# Mutations in a minibinder modelled against a phage XkdN-like protein

A tyrosine on one helix of the target, a phage XkdN-like protein or one domain of it, lay amid the modelled binding site. Around it were charged and nonpolar side chains from neighbouring helices and a short strand. All structures and effects on binding reported here were computed, and none was measured.

Target sequence: MTEDEKKATVRKYENDILGGLMAAAAYKTDAEEAVPIEIKRNGAVVLSFRIRPMGEDEYLKCKKDNTNYKRNKQLGTRVAESVDAARYRAQLIYEATVEEDRDKIWDNRDAWKNLNVLNGTDLVEVVLKSGEKDEILAKLDEISGYQPTMEDVAKN

Starting minibinder, 65 residues: STKRRVEEVVRRLGRRGRRAARHFLLRKPWLAFDDDDDDSGDDARIRRKALRRFLEEMKPYLPNQ

Modelled complex:
Amino acid sequence: MTEDEKKATVRKYENDILGGLMAAAAYKTDAEEAVPIEIKRNGAVVLSFRIRPMGEDEYLKCKKDNTNYKRNKQLGTRVAESVDAARYRAQLIYEATVEEDRDKIWDNRDAWKNLNVLNGTDLVEVVLKSGEKDEILAKLDEISGYQPTMEDVAKN
Amino acid sequence: STKRRVEEVVRRLGRRGRRAARHFLLRKPWLAFDDDDDDSGDDARIRRKALRRFLEEMKPYLPNQ
């Protein structure tokens, strides 16, 4: 390859690479990536909202927010002792709900007053049945790319 | 214990399996810690289901049996 051909190749990949990076990074706000969730009671839909994919950074933040630390190990500093599973699950749903829906539903101040909660994560926790949270979080895992690899299953 | 069972499985995983386990434990981090004796019945259910799912999702990465 000549130096001019190498330069042309680099410029082409630089332009394609940036465009590809920008497109790939948009998943958190891309309406096409969001999926609907419906909550039913007695056969009727009582609540509908959308969840969007979450990044590793967002899972880590939720983990940190719900981890209890104690200073009691030979390590000499704070060490994680436990994670509040119920609250973590609720916070994931709260954070994964697209902003418009979260503002209307989980951050509904009238709902907070009527259900005696102080924040949206607590509202998720009291509104949703445990099995409903299971299903929502399974869907969140799927759209966030954490499903078991289908390639390993489809090994033919 | 739940923590010990998870650790036993992780020791048997190869590189791909350990990466899968790390991602699973990011999503269900409570599984990396032992049960609290004052857990409610729902907390116990959540832990059992997470362990069951973990074992299922890691199974393709374990050595043949």
């Amino acid at each position: 390859m000549t130096e001019d051909e190498k330069k042309a190749t680099v410029r082409k990949y630089e332009n394609d690479i940036l465009g590809g990076l920008m497109a790939a990074a948009a998943y958190k706000t891309d309406a096409e990536e969001a999926v609907p969730i419906e909550i039913k009671r007695n056969g009727a839909v009582v609540l509908s909202f959308r969840i969007r994919p979450m990044g590793e950074d967002e899972y880590l933040k939720c983990k940190k927010d719900n981890t209890n630390y104690k200073r009691n190990k030979q390590l000499g500093t704070r060490v994680a002792e436990s994670v509040d599973a119920a609250r973590y699950r609720a916070q994931l749903i709260y954070e994964a709900t697209v902003e418009e829906d979260r503002d209307k539903i989980w951050d509904n101040r009238d709902a907070w007053k009527n259900l005696n909660v102080l924040n949206g994560t607590d509202l998720v926790e009291v509104v949703l049945k445990s099995g409903e949270k299971d299903e929502i979080l399974a869907k969140l895992d799927e759209i966030s790319g954490y499903q078991p690899t289908m390639e390993d299953v489809a090994k033919n | 214990s739940t923590k010990r069972r998870v650790e036993e499985v992780v020791r048997r995983l190869g590189r791909r399996g350990r990466r899968a386990a790390r991602h699973f434990l990011l999503r269900k981090p409570w599984l990396a810690f032992d049960d609290d004796d004052d857990d409610s019945g729902d907390d116990a259910r959540i832990r059992r289901k997470a362990l069951r799912r973990f074992l299922e999702e890691m199974k393709p990465y374990l050595p043949n049996q």

In the starting model, binder residues L26, P29 and W30 met that tyrosine, target Y88. The binder's second helix rested near target Y59, the following loop lay along A80 to V83, and the third helix faced R89, S130 and D134. Each design was made from the best sequence so far, called the parent sequence, and compared with it. Mutations always refer to the binder.

## H23W/R45A/E57Y

Binder H23 rested against target Y146, which E57 only grazed. R45 hydrogen-bonded to target S130 and formed a salt bridge with D134, close to the like charge of R89. The combination was predicted to diminish binding and was dropped. It could not be placed reliably on the target. Alanine cannot make R45's polar bonds, but the added aromatic bulk may also have mattered.

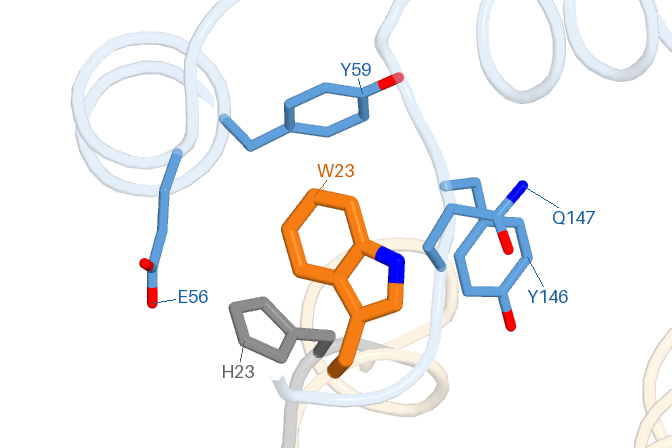
H23W with target E56, Y59, Y146 and Q147, showing the old side chain in gray, the new one in orange and target residues in blue. The close-ups each come from a single predicted structure, whose polar contacts are dashed; the description keeps to bonds found in a majority of the models.

## R27H/R45L

Binder R27 lay against target Y59 and Y146 and paired with D141, while R45 linked to S130 and D134. Predicted affinity fell sharply, and no dependable complex emerged. Histidine is short and mostly neutral, and leucine is nonpolar, so the loss of either salt bridge could have contributed.

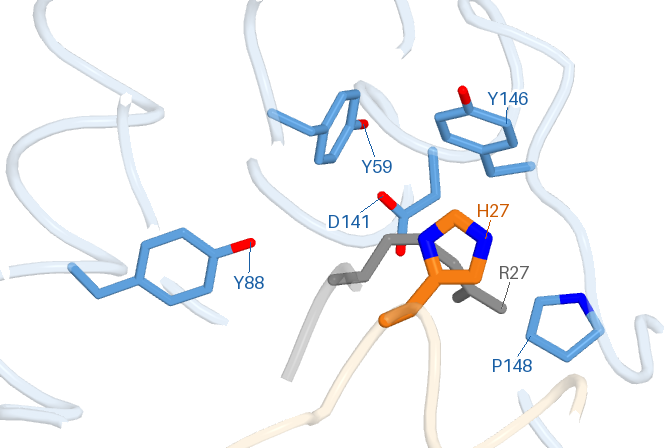
R27H with target Y59, Y88, D141, Y146 and P148.

## P29Q

In the binder loop, P29 touched target K63, V83 and Y88. Glutamine here was predicted to be very harmful, leaving the binding position uncertain. Proline offers a compact nonpolar ring and restrains the backbone, and a flexible polar residue probably did neither job.

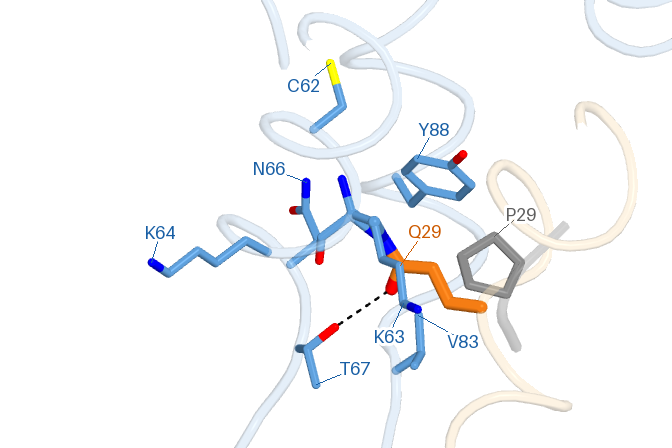
P29Q with target C62, K63, K64, N66, T67, V83 and Y88.

## R16I/E57A

R16, in the binder's second helix, had no stable target contact, and E57 just brushed target Y146. The pair was predicted to diminish binding greatly. No trustworthy arrangement was found, and the parent's contacts do not explain why.

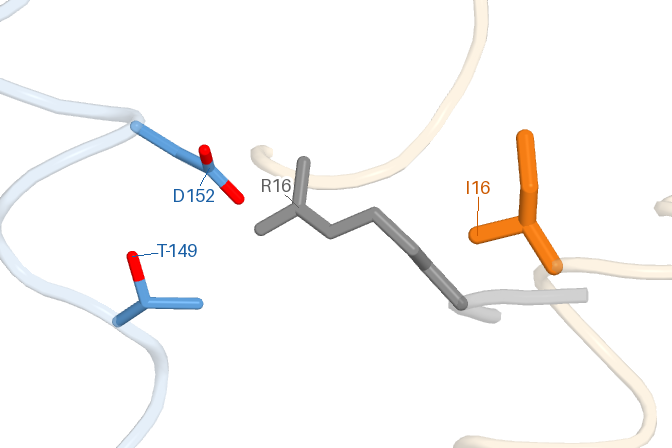
R16I, overlaid on the parent's pose, with target T149 and D152.

## R47M

R47, in the binder's third helix, made no consistent contact with the target. With methionine, predicted affinity dropped steeply and the placement became unreliable. No lost contact accounts for this, although the charge may have supported the binder's own structure.

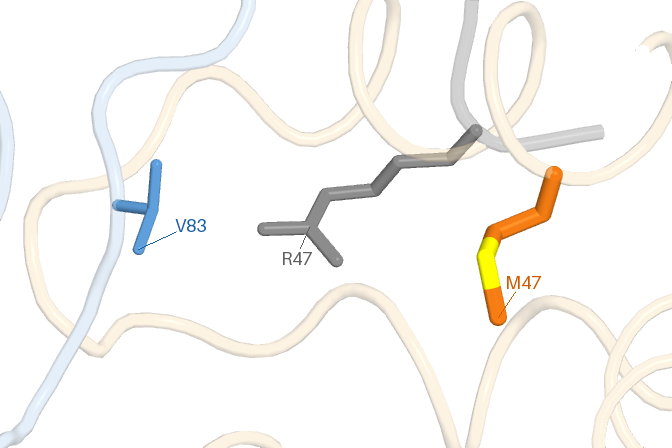
R47M, overlaid on the parent's pose, with target V83.

## D39E

D39 lay in the binder's acidic loop without a persistent target partner. Lengthening it by one methylene group was predicted to be very harmful. The complex was poorly defined, and the contacts offered no explanation.

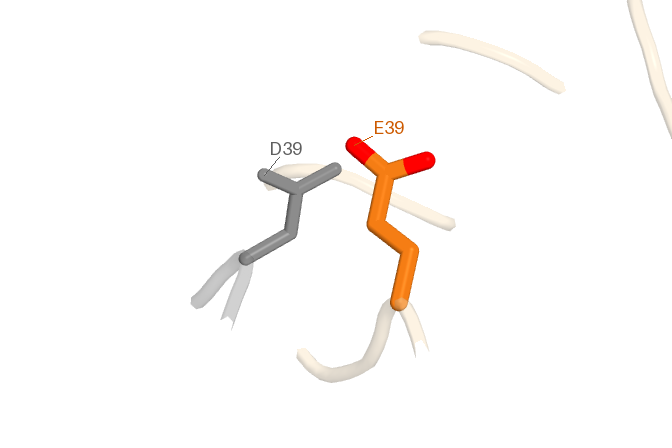
D39E, overlaid on the parent's pose, with no target residue near enough to draw.

## W30L

Binder W30 sat among target V83, A85, Y88 and R89. A large fall in predicted affinity followed its replacement by leucine, and no clear binding position remained. Leucine is also hydrophobic but lacks a flat ring, which this patch beside Y88 may need.

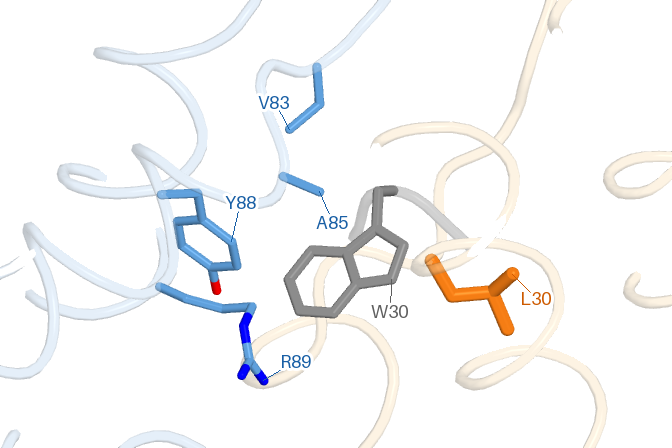
W30L with target V83, A85, Y88 and R89.

## K28Y/D43S

Binder K28 had no steady partner on the target, and D43 grazed A86. Together the mutations were predicted to boost binding, and this design became the parent sequence. Y28 hydrogen-bonded to target D141, while S43 made no lasting contact. The new bond is a plausible cause, but removing a charge from the acid-rich binder segment may also have helped.

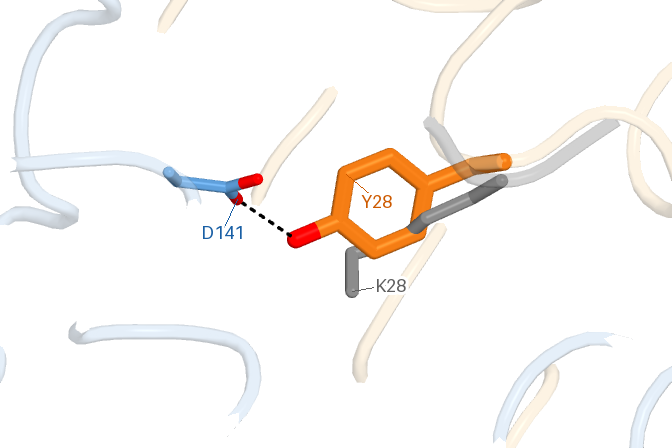
K28Y with target D141.

## L26K/R45G

Binder L26 nestled against target E56, Y59 and L60, and R45 bonded to S130 and D134. This design was predicted to diminish binding severely and gave no reliable complex. Lysine brought charge to a partly nonpolar contact, while glycine removed a bonding side chain and tends to weaken helices. Either could have been responsible.

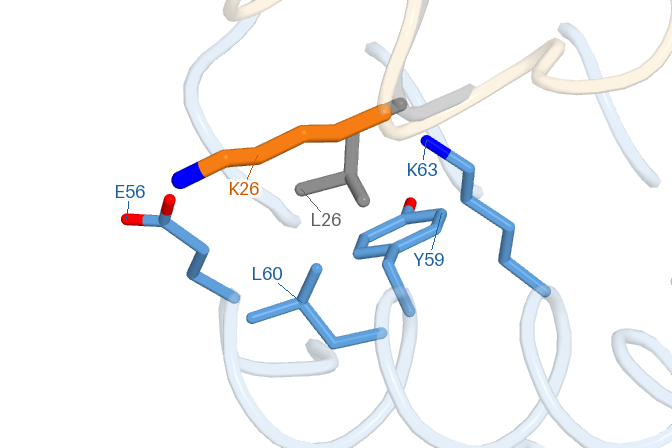
L26K, overlaid on the parent's pose, with target E56, Y59, L60 and K63.

## I46E

I46, in the binder's third helix, leaned on target R89. Predicted affinity fell markedly with glutamate, and the binder's position was unresolved. Although an acid could in principle pair with arginine, the result suggests that nonpolar contact with the arginine's hydrocarbon stem mattered more.

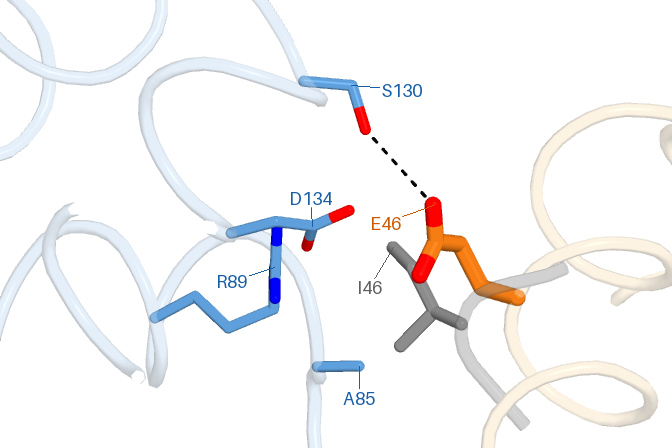
I46E with target A85, R89, S130 and D134.

## D42S

Binder D42 formed a hydrogen bond with target S130. Serine was predicted to be very harmful, and no credible complex was obtained. It can also form hydrogen bonds, but its shorter, uncharged side chain was probably a poor substitute for the carboxylate.

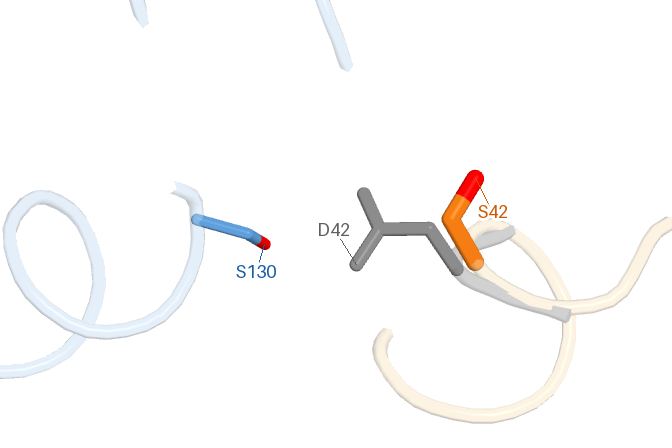
D42S, overlaid on the parent's pose, with target S130.

## A32F/K49F

Binder A32 had no regular target contact, whereas K49 lay against D134 and formed a salt bridge with it. Predicted affinity fell, so the parent sequence was retained. F32 found no partner, and F49 touched D134 without the charge pairing. Binder R45 gained contact with S130, including a bond to its backbone, and R53 reached A138. These gains did not compensate, and either phenylalanine may have been poorly accommodated.

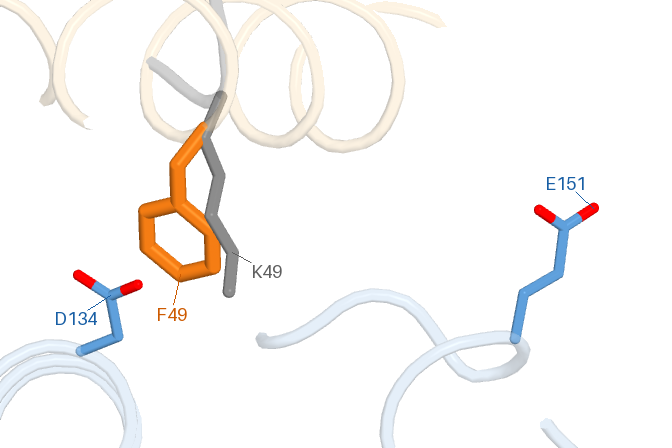
K49F with target D134 and E151.

## D42G/E56F

Binder D42 bonded to target S130, and binder E56 had no stable contact. The mutations were predicted to diminish binding greatly, with no well-defined complex. Losing the carboxylate at 42 may have been enough, as D42S suggested, but the effect of E56F was not isolated.

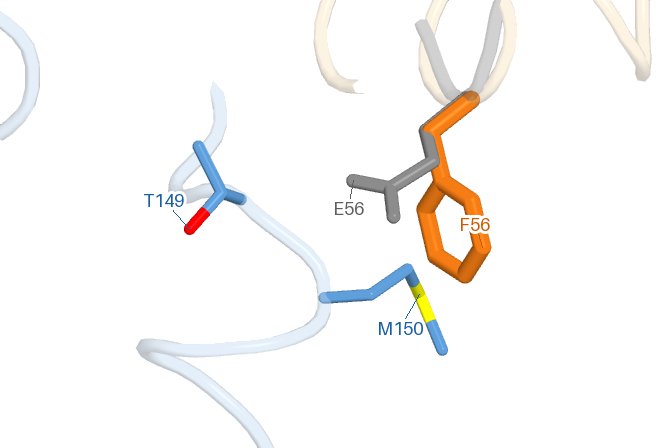
E56F, overlaid on the parent's pose, with target T149 and M150.

## K49V

This design changed only K49, the binder lysine paired with target D134. Valine was predicted to be helpful and was carried forward. V49 still touched D134, binder R45 settled against S130, and R53 hydrogen-bonded to the backbone of D134. The lysine's salt bridge was therefore dispensable in the model. A small side chain may have let its neighbours fit better, although A32F/K49F had produced similar neighbouring contacts without a predicted benefit.

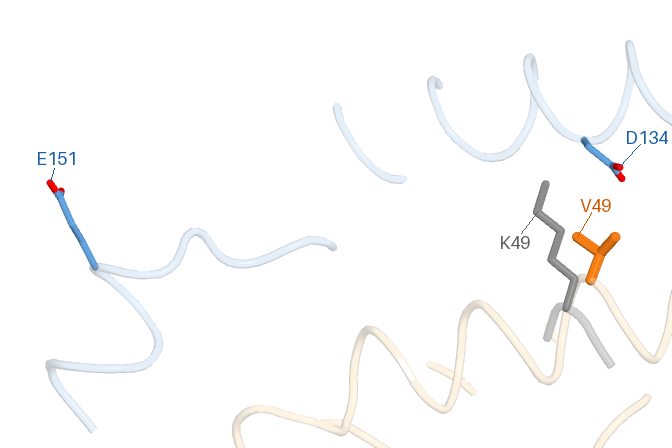
K49V with target D134 and E151.

## W30F

Binder W30 still contacted target V83, A85, Y88 and R89. Predicted affinity rose with phenylalanine, giving a new parent sequence. F30 kept V83, A85 and Y88 but no longer reached R89. Binder I46 gained A85 and A86, and R27 formed a backbone hydrogen bond with Y88, while P29 lost V83 and V49 lost D134. Together with W30L, this suggests that the patch favors an aromatic ring, and that a smaller one lets nearby residues settle in.

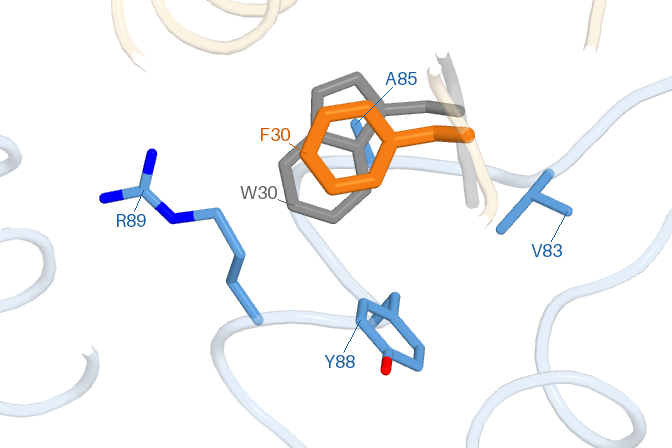
W30F with target V83, A85, Y88 and R89.

## D39E in the updated parent sequence

Binder D39 again had no steady target contact before the mutation. This time glutamate was predicted to be harmless, with essentially no change, and it was not adopted. E39 touched target D84, where like-charge repulsion may have offset the added contact. The contrast with the earlier D39E design shows that a predicted effect can depend on the surrounding sequence.

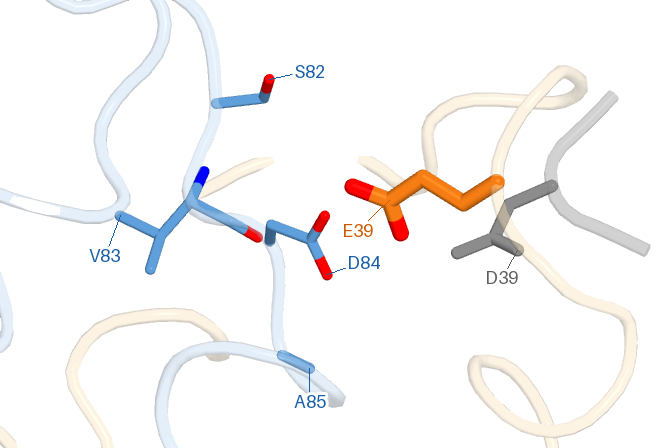
D39E with target S82, V83, D84 and A85.

## L26I/D37P/R53K

Binder L26 contacted target E56, Y59 and L60, D37 had no stable partner, and R53 formed a salt bridge with D141. The set was predicted to boost binding, and all three mutations entered the parent sequence. I26 kept E56 and Y59 but lost L60, K53 preserved the salt bridge, and P37 made no steady contact. Proline might have stiffened the loop, but the contacts do not explain the gain, and no single mutation can be credited.

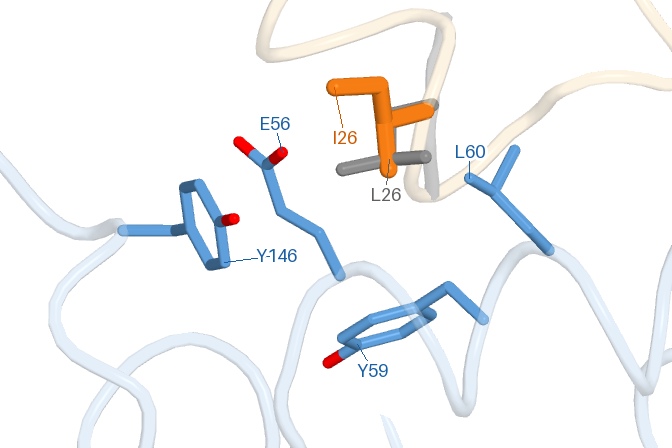
L26I with target E56, Y59, L60 and Y146.

## Y28L/F33H/S43K

Binder Y28 touched and hydrogen-bonded to target D141, F33 covered A80 to V83, and S43 lightly met A85. Predicted affinity fell steeply, and the design was set aside. L28 only grazed Y88, and K43 contacted A86. H33 left A80, kept E81 to V83, reached K63 and hydrogen-bonded to E81. Binder I46 lost A85, and K53 lost its salt bridge with D141. Weaker engagement of D141 is a likely contributor, though the mutations were not tested separately.

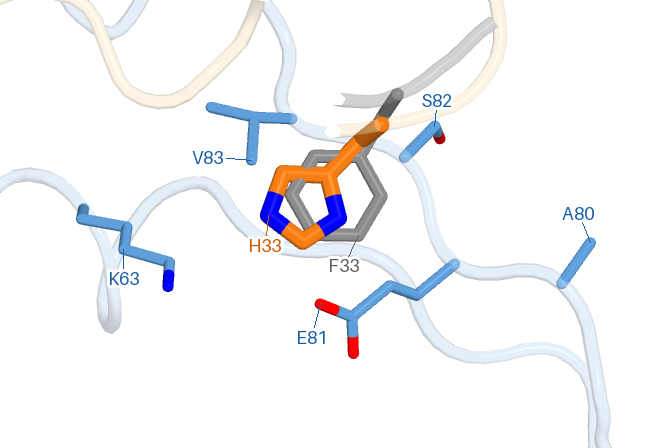
F33H with target K63, A80, E81, S82 and V83.

## R27K/R45K

Binder R27 contacted target Y59 and Y146, paired with D141 and made a backbone bond with Y88. R45 bonded to S130 and D134. The two lysines were predicted to be very harmful, and the binder could not be placed with confidence. Since charge was conserved, arginine's reach and flat, multiply bonding tip probably mattered at one or both positions.

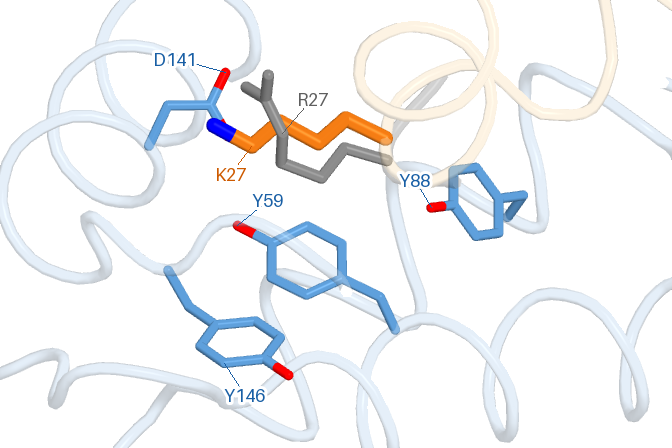
R27K with target Y59, Y88, D141 and Y146.

## The resulting design

The best design carried L26I/K28Y/W30F/D37P/D43S/K49V/R53K. Its predicted binding was far stronger than that of the starting design, and its interface was modelled with confidence.

Final sequence: STKRRVEEVVRRLGRRGRRAARHFLIRYPFLAFDDDPDDSGDSARIRRVALRKFLEEMKPYLPNQ

In this model, binder D36 also hydrogen-bonded to target S82, S40 to D84, and R47 to the backbone of V83. Binder D39 lay against D84, and P60 touched M150.

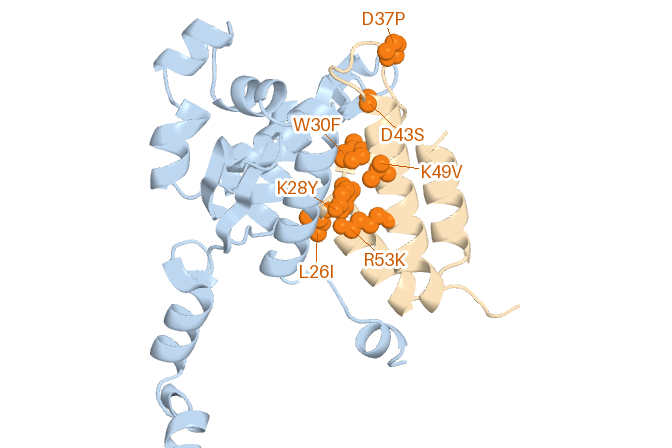
The final complex, with the target in pale blue, the binder in pale orange and side chains that differ from the start as orange spheres.

## What the predictions favor against this target

The predictions favor nonpolar cover for the patch around target Y88, V83 and A85, with proline at binder position 29 and an aromatic ring, preferably phenylalanine, at 30. They also favor isoleucine at 46 against A85, A86 and R89. A branched nonpolar residue at 26 beside Y59, and phenylalanine at 33 along the strand, fit the better models, though neither position was varied alone.

Polar contacts flank that patch. Target D141 was engaged by binder R27, Y28 and a positive residue at 53, while S130 and D134 were served by D42 and R45. Aspartate at 42 has direct support from a single mutation. Every design that replaced R27 or R45 had lower predicted affinity, but each carried other changes too. At 49, valine was favored over lysine despite the lost salt bridge.

The predictions argue against glutamine at 29, leucine at 30, serine at 42, glutamate at 46 and swapping both interface arginines for lysine. They also discourage treating a residue without an apparent contact as free to change, as R47M illustrated.